Nanobody variants against a hemerythrin-like domain: predict, then check

Target, a hemerythrin-like domain-containing protein from an unclassified deltaproteobacterium (possibly one domain of a longer protein): MGQQTWDEGFRLGIRKIDEEHATFLNILNSLEDAVSQGKGKTEIGKAIDKLILYAYNHFSEEEQMLRDYGYPDYERHKKIHEAATGKLLEIADLHQAGFSDASQLISALTDWLIKHIQGTDKKYAPFFAAKGVV
Starting binder, a nanobody of 120 residues: EVQLVESGGGLVQAGGSLRLSCAASGFTISDYVTYWYRQAPGKEREWVAAIGIRDTLLYADSVKGRFTISRDNSKNTVYLQMNSLKPEDTAVYYCNVRTLRRGEPPVDYWGQGTQVTVSS

Residues are numbered sequentially along each chain as shown, not by an antibody scheme. Every structure here is a computed model, and every verdict on binding comes from a predicted interface score, not a laboratory measurement.

The site lies on helices of the target. Its greasy part includes Leu53, Ile52 and Leu89, with the aromatic rings of Tyr54 and Tyr56 nearby. Around these sit acidic residues: Asp49, Glu61, Glu90 and Asp93. In the starting model, the binder's second loop (CDR2) brings Ala50, Thr56 and Leu58 to target Leu53, while Arg54 forms a salt bridge with target Asp49. In the third loop (CDR3), Leu100 sits among target Ile52, Tyr56 and Leu89, and Arg98 reaches target Tyr56 and Ser60. Tyr35, in the first loop (CDR1), meets target Leu53 and Asn57.

The starting binder is the first incumbent. Each variant is made from the incumbent of the moment and replaces it only if the calculation prefers it. For each question, guess before reading on.

Q: What happens with L58M/L100S, one mutation in CDR2 and one in CDR3?
A: Computed binding goes down sharply, and the incumbent stays. Leu58 lies against target Lys50, Leu53 and Tyr54, and Leu100 against target Ile52, Tyr56 and Leu89. The variant yields no reliable model, so its new contacts can't be read. Serine is small and polar, which probably suits the greasy surroundings of position 100 poorly, but the two mutations are not separated.

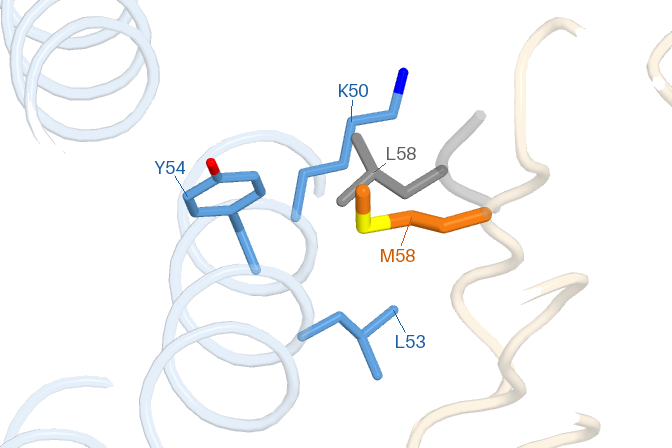
L58M, with the old side chain in gray, the new one in orange, and target Lys50, Leu53 and Tyr54 in blue. In every panel, a dashed line is a polar contact in that particular model; some don't hold up in repeat predictions, and the text doesn't count them.

Q: What happens with R54H/R98S, which changes an arginine in CDR2 and another in CDR3?
A: The variant is predicted to bind far more weakly, so the incumbent is kept. Arg54 makes a salt bridge with target Asp49; Arg98 lies on target Tyr56 and hydrogen-bonds to its backbone and to target Ser60. No trustworthy placement emerges for the replacements. A likely reason is the loss of positive charge beside an acidic residue, though either mutation could be responsible.

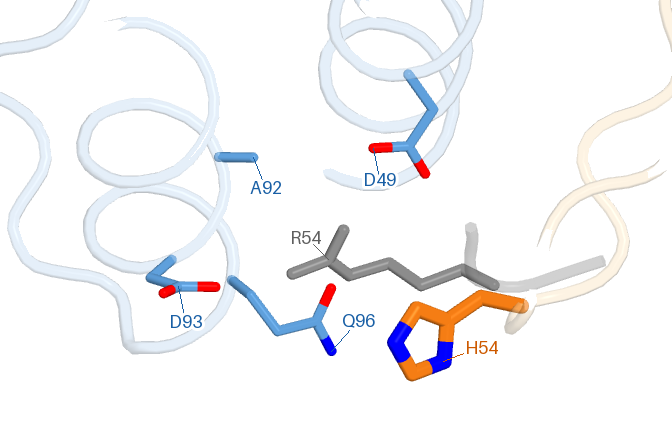
R54H, laid onto the earlier design's pose, near target Asp49, Ala92, Asp93 and Gln96.

Q: What happens with Y32F/T56A, in CDR1 and CDR2?
A: Computed binding goes up plainly, and this variant becomes the incumbent. Residue 32 has no steady target contact before or after. Thr56 hydrogen-bonds to target Asp49 and also touches Lys50 and Leu53; Ala56 keeps only the contact with Asp49. Elsewhere, binder Arg102 now lies against target Leu89 and Glu90, while Leu58 loses Lys50 and Arg98 loses its hydrogen bond to the backbone of Tyr56. Contacts are both won and lost, so they don't clearly explain the gain, and neither mutation can claim it alone.

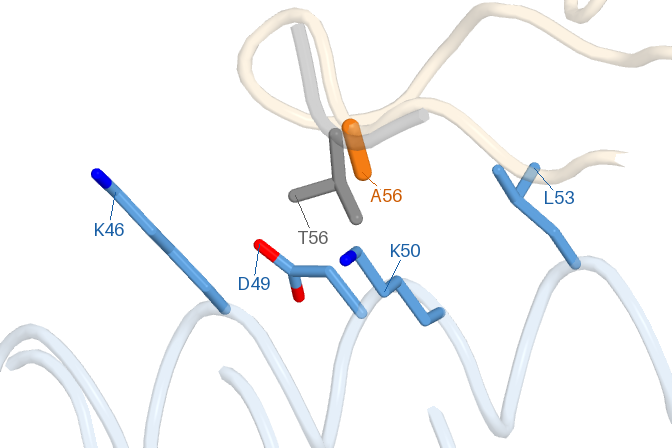
T56A, with target Lys46, Asp49, Lys50 and Leu53.

Q: What happens with L100Q/R102E, both in CDR3?
A: The calculation strongly disfavors it, and the incumbent remains. Leu100 rests on target Tyr56 and Leu89, and Arg102 on target Gly86, Leu89 and Glu90. The model of the variant is too uncertain to show what replaces these contacts. Glutamate at 102 would bring negative charge near the target's own Glu90, a plausible source of repulsion, but L100Q may contribute as well.

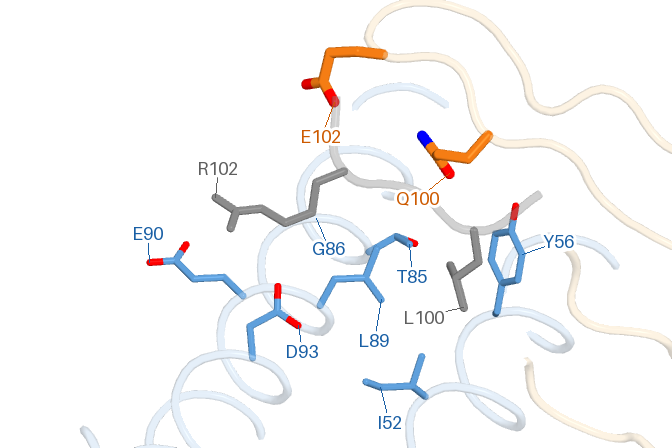
L100Q and R102E, laid onto the earlier design's pose, with target Ile52, Tyr56, Thr85, Gly86, Leu89, Glu90 and Asp93.

Q: What happens with R54P/T99N, in CDR2 and CDR3?
A: Predicted affinity is much lower, and the incumbent holds its place. Arg54 again supplies the salt bridge to target Asp49, and the backbone of Thr99 hydrogen-bonds to target Tyr56. Neither replacement can be placed with confidence. Proline has no charge to offer Asp49, which probably hurts; the share due to T99N is unknown.

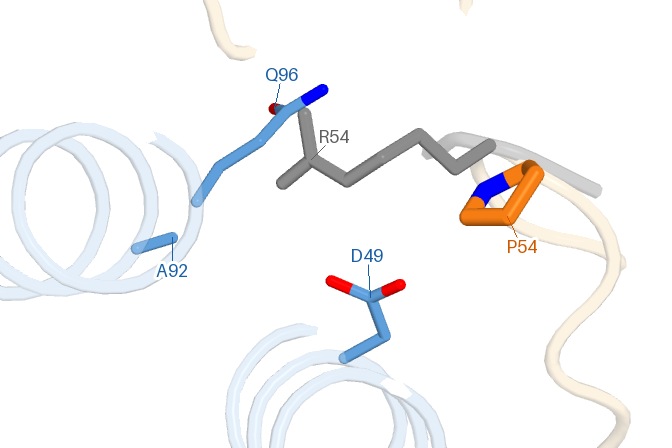
R54P, with target Asp49, Ala92 and Gln96.

Q: What happens with Y35G/L100I, in CDR1 and CDR3?
A: This variant is predicted to bind much more weakly, and the incumbent is unchanged. Tyr35 lies against target Asn57 and hydrogen-bonds to the backbone of target Leu53 and Asn57, while Leu100 covers target Tyr56 and Leu89. The prediction settles on no dependable arrangement. Glycine has no side chain with which to replace tyrosine's contacts, a likely part of the loss. Isoleucine is as greasy as leucine, so L100I is harder to judge.

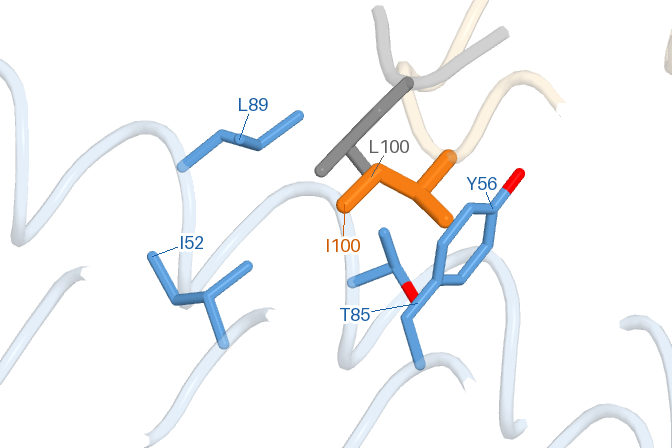
L100I, laid onto the earlier design's pose, with target Ile52, Tyr56, Thr85 and Leu89.

Q: What happens with L58F/L100Y, which puts an aromatic ring at each of two leucine positions?
A: Computed binding falls a long way, and the incumbent stays. Leu58 touches target Leu53 and Tyr54; Leu100 touches target Tyr56 and Leu89. The variant's pose is not reliable enough to read. Both new side chains are bulkier, so crowding is a reasonable guess, but the model can't confirm it or say which one matters more.

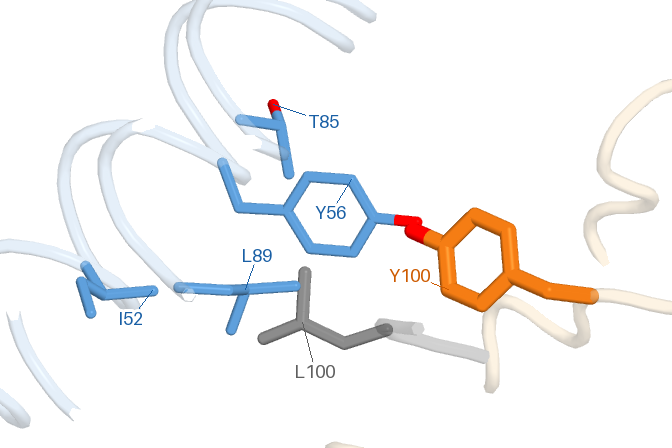
L100Y, laid onto the earlier design's pose, with target Ile52, Tyr56, Thr85 and Leu89.

Q: What happens with F32Y/R54F, in CDR1 and CDR2?
A: The calculation disfavors it by a wide margin, and the incumbent is retained. Residue 32 still makes no steady contact. Phe54 gives up the salt bridge to target Asp49 but touches more residues: Gly45, Ile48, Asp49, Ala92, His95 and Gln96, with a backbone hydrogen bond to Asp49. The whole pose shifts, and Tyr35 trades its contacts with target Asn57 for one with Leu53. Losing the charge pairing may outweigh the added contact, although F32Y is also present.

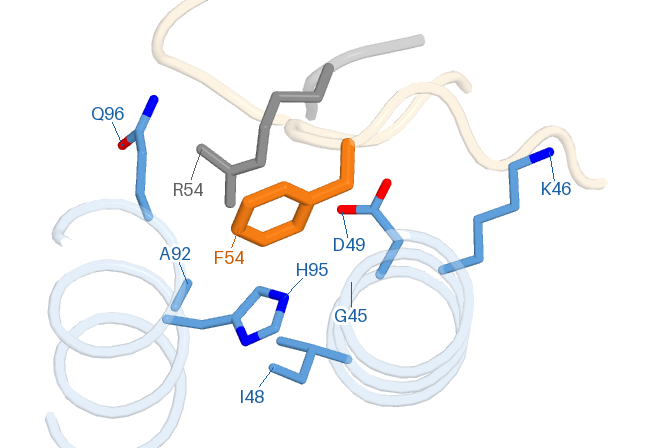
R54F, with target Gly45, Lys46, Ile48, Asp49, Ala92, His95 and Gln96.

Q: What happens with I53N/P106Y, in CDR2 and CDR3?
A: Predicted affinity is far higher, and this variant becomes the incumbent. Ile53 lies on target Asp49 and Ile52, whereas Asn53 has only marginal contact with Asp49 and Leu89. Pro106 grazes target Tyr56 and Glu82; Tyr106 has no steady contact. Nearby, Tyr35 now hydrogen-bonds to target Asn57 but loses its bonds to the backbone of Leu53 and Asn57. Val33 leaves Leu53, Trp47 reaches Glu61, and Glu44 ends up near the like-charged Asp68. These contacts don't account for so large a gain, and the two mutations can't be credited separately.

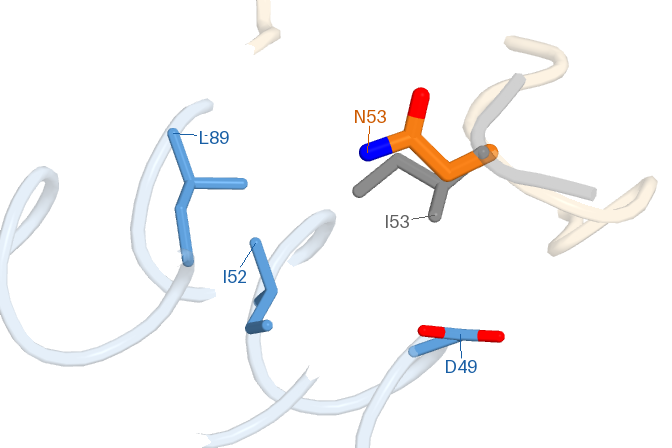
I53N, with target Asp49, Ile52 and Leu89.

Q: What happens with T99V/R101L, both in CDR3?
A: Computed binding drops steeply, so the incumbent stands. Thr99 and Arg101 have only slight contact with target Tyr56 and Leu89 respectively, and their replacements have none that is steady. Around them, Tyr35 exchanges its hydrogen bond to target Asn57 for one to the backbone of Leu53, Tyr37 now bonds to Asn57, Val33 returns to Leu53, and Trp47 loses Glu61. Glu44 also moves away from Asp68. The contacts offer no clear reason for the size of the fall.

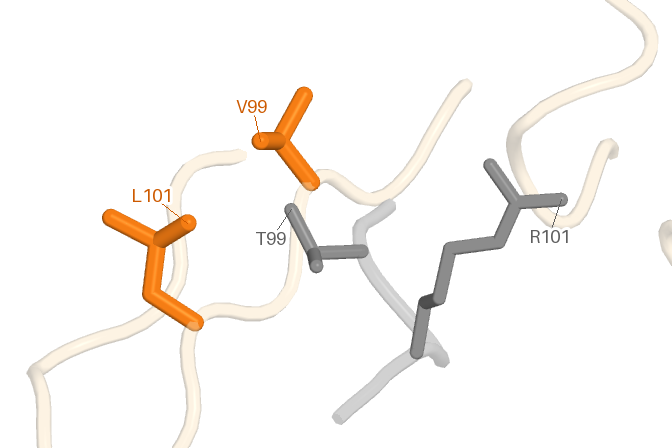
R101L and T99V, with the old binder laid onto the new pose; no target residue is close enough to be drawn.

Q: What happens with A50R/G52D, two mutations in CDR2?
A: The variant is predicted to bind far more weakly, and the incumbent is kept. Ala50 nestles against target Leu53, and Gly52 just reaches the same residue. With the replacements, no pose is convincing. Both put a larger, charged side chain near a greasy leucine, which is probably unfavorable, but their effects are not isolated.

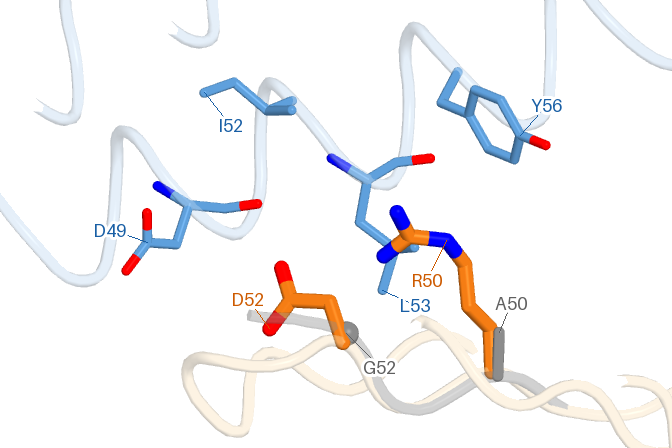
A50R and G52D, laid onto the earlier design's pose, with target Asp49, Ile52, Leu53 and Tyr56.

Q: What happens with L57F/R98N, in CDR2 and CDR3?
A: Strongly disfavored by the calculation, this variant leaves the incumbent in place. Leu57 has slight contact with target Lys50 and Leu53, while Arg98 lies along target Tyr56. The new interface can't be modelled with confidence. Asparagine is shorter than arginine and may not cover Tyr56 as well, though L57F could also play a part.

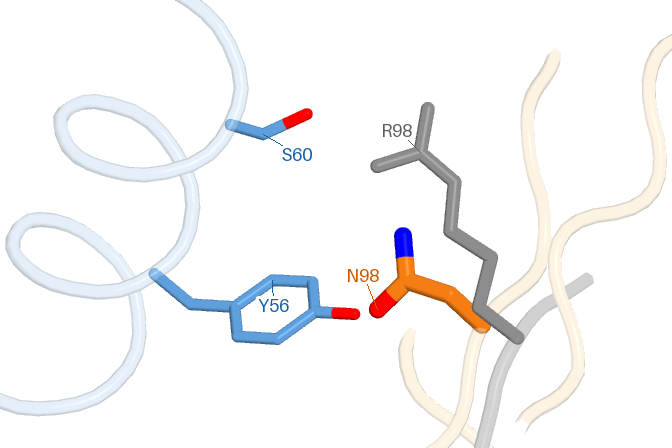
R98N, with target Tyr56 and Ser60.

Q: What happens with Y35R/R102K, in CDR1 and CDR3?
A: Predicted affinity is much lower, and the incumbent remains. Arg35 makes new polar contacts: hydrogen bonds to target Asn57 and Ser60 and a salt bridge with Glu61. It no longer lies against target Tyr56 and Asn57 as Tyr35 does. Arg102 contacts target Leu89 and Glu90 and pairs with Asp93, but Lys102 holds no steady contact. Arg54 also loses Gln96, while Val33 gains Tyr56. The lost charge pairing at 102 may matter, even though lysine is also positive; Y35R can't be excluded as a cause.

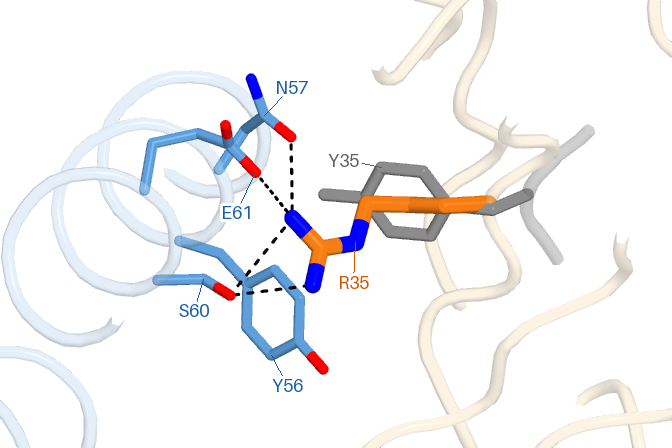
Y35R, with target Tyr56, Asn57, Ser60 and Glu61.

Q: What happens with R54L/A56I, both in CDR2?
A: Computed binding goes down by a large amount, and the incumbent is unchanged. Arg54 touches target Asp49 and Gln96 and forms a salt bridge with Asp49; Ala56 touches Asp49 and Leu53. The variant gives no clear picture of its contacts. Leucine can't pair with the charge on Asp49, a likely cost, and the bulk of Ile56 may add to it.

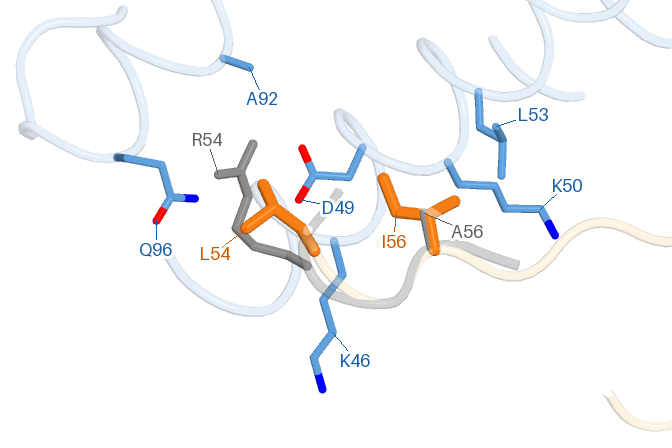
R54L and A56I, laid onto the earlier design's pose, with target Lys46, Asp49, Lys50, Leu53, Ala92 and Gln96.

Q: What happens with A56R/R98S, in CDR2 and CDR3?
A: This variant is predicted to bind much more weakly, and the incumbent stays. Ala56 sits on target Asp49 and Leu53, and Arg98 on target Tyr56. No dependable pose shows where Arg56 or Ser98 would go. Serine's small side chain probably covers less of Tyr56, but the much larger side chain at 56 is an equally open explanation.

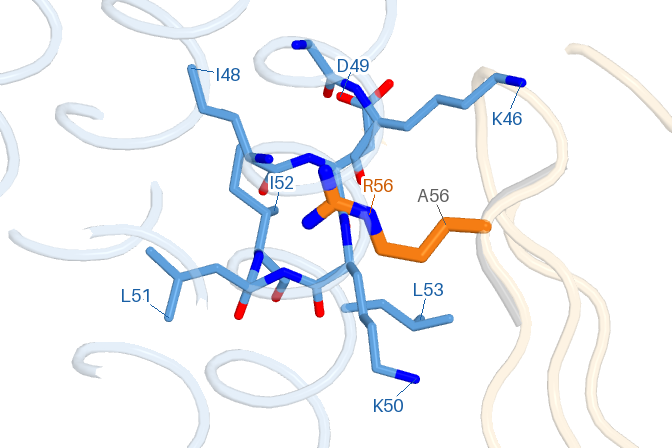
A56R, laid onto the earlier design's pose, with target Gly45, Lys46, Ile48, Asp49, Lys50, Leu51, Ile52 and Leu53.

Q: What happens with A56S/L57Q, neighbors in CDR2?
A: The calculation again comes out far lower, and the incumbent keeps its place. Ser56 gains a hydrogen bond to target Asp49 but loses Leu53; Gln57 also loses its slight contact with Leu53. Elsewhere, Val33 gains Leu53 and Tyr56, and the backbone of Thr99 bonds to Tyr56, while Arg54 loses Gln96 and Leu58 loses Asn57. Weaker greasy contact with Leu53 may contribute, but the mixed changes don't fully explain the fall.

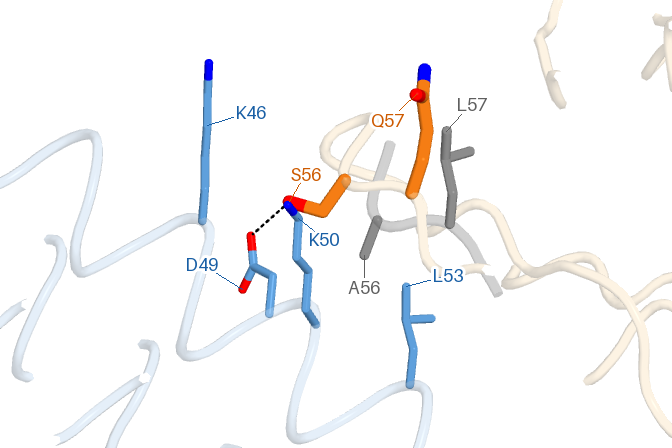
A56S and L57Q, with target Lys46, Asp49, Lys50 and Leu53.

The overall best is therefore the variant carrying Y32F/T56A and I53N/P106Y together, predicted to bind far more tightly than the starting binder.
Final binder: EVQLVESGGGLVQAGGSLRLSCAASGFTISDFVTYWYRQAPGKEREWVAAIGNRDALLYADSVKGRFTISRDNSKNTVYLQMNSLKPEDTAVYYCNVRTLRRGEPYVDYWGQGTQVTVSS

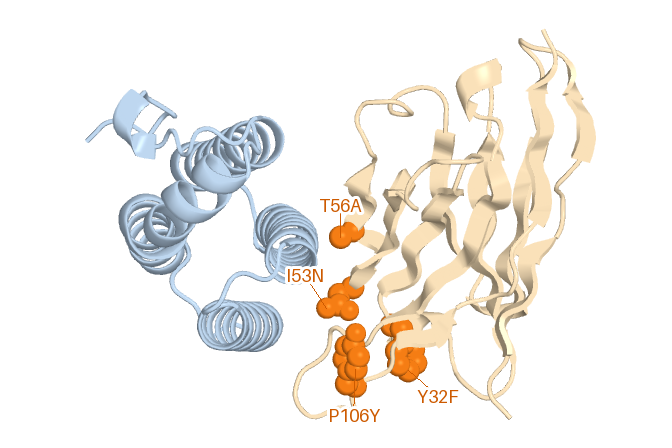
The whole final complex, with the target in pale blue, the binder in pale orange, and the side chains that differ from the start as orange spheres.

What does this target want from a binder? The predictions favor arginine at 54, facing target Asp49: histidine, proline, phenylalanine and leucine all fare far worse, each alongside another mutation. They also favor arginine at 102, near target Glu90 and Asp93, over glutamate or lysine, and arginine at 98, against target Tyr56, over serine or asparagine.

Leucine is favored at 100, against target Tyr56 and Leu89. Serine, glutamine, isoleucine and tyrosine all lose there, so greasiness alone doesn't seem to be enough. Leucine at 58 likewise outranks methionine and phenylalanine. At 35, tyrosine outranks glycine and arginine, and its contacts are with target Tyr56 and Asn57.

Near target Leu53, small residues do best: alanine at 50 and 56. At 56, threonine, serine, isoleucine and arginine all rank lower, so an extra hydrogen bond to Asp49 is no guarantee of a gain. Asn53 and Tyr106 belong to the best design, but their separate value is unknown.

The predictions advise against removing positive charge opposite the acidic residues, placing negative charge at 102, or adding bulk or charge beside Leu53. Because every variant joins two mutations, each of these lessons is a lead to test singly, and whether the final binder really binds remains unknown.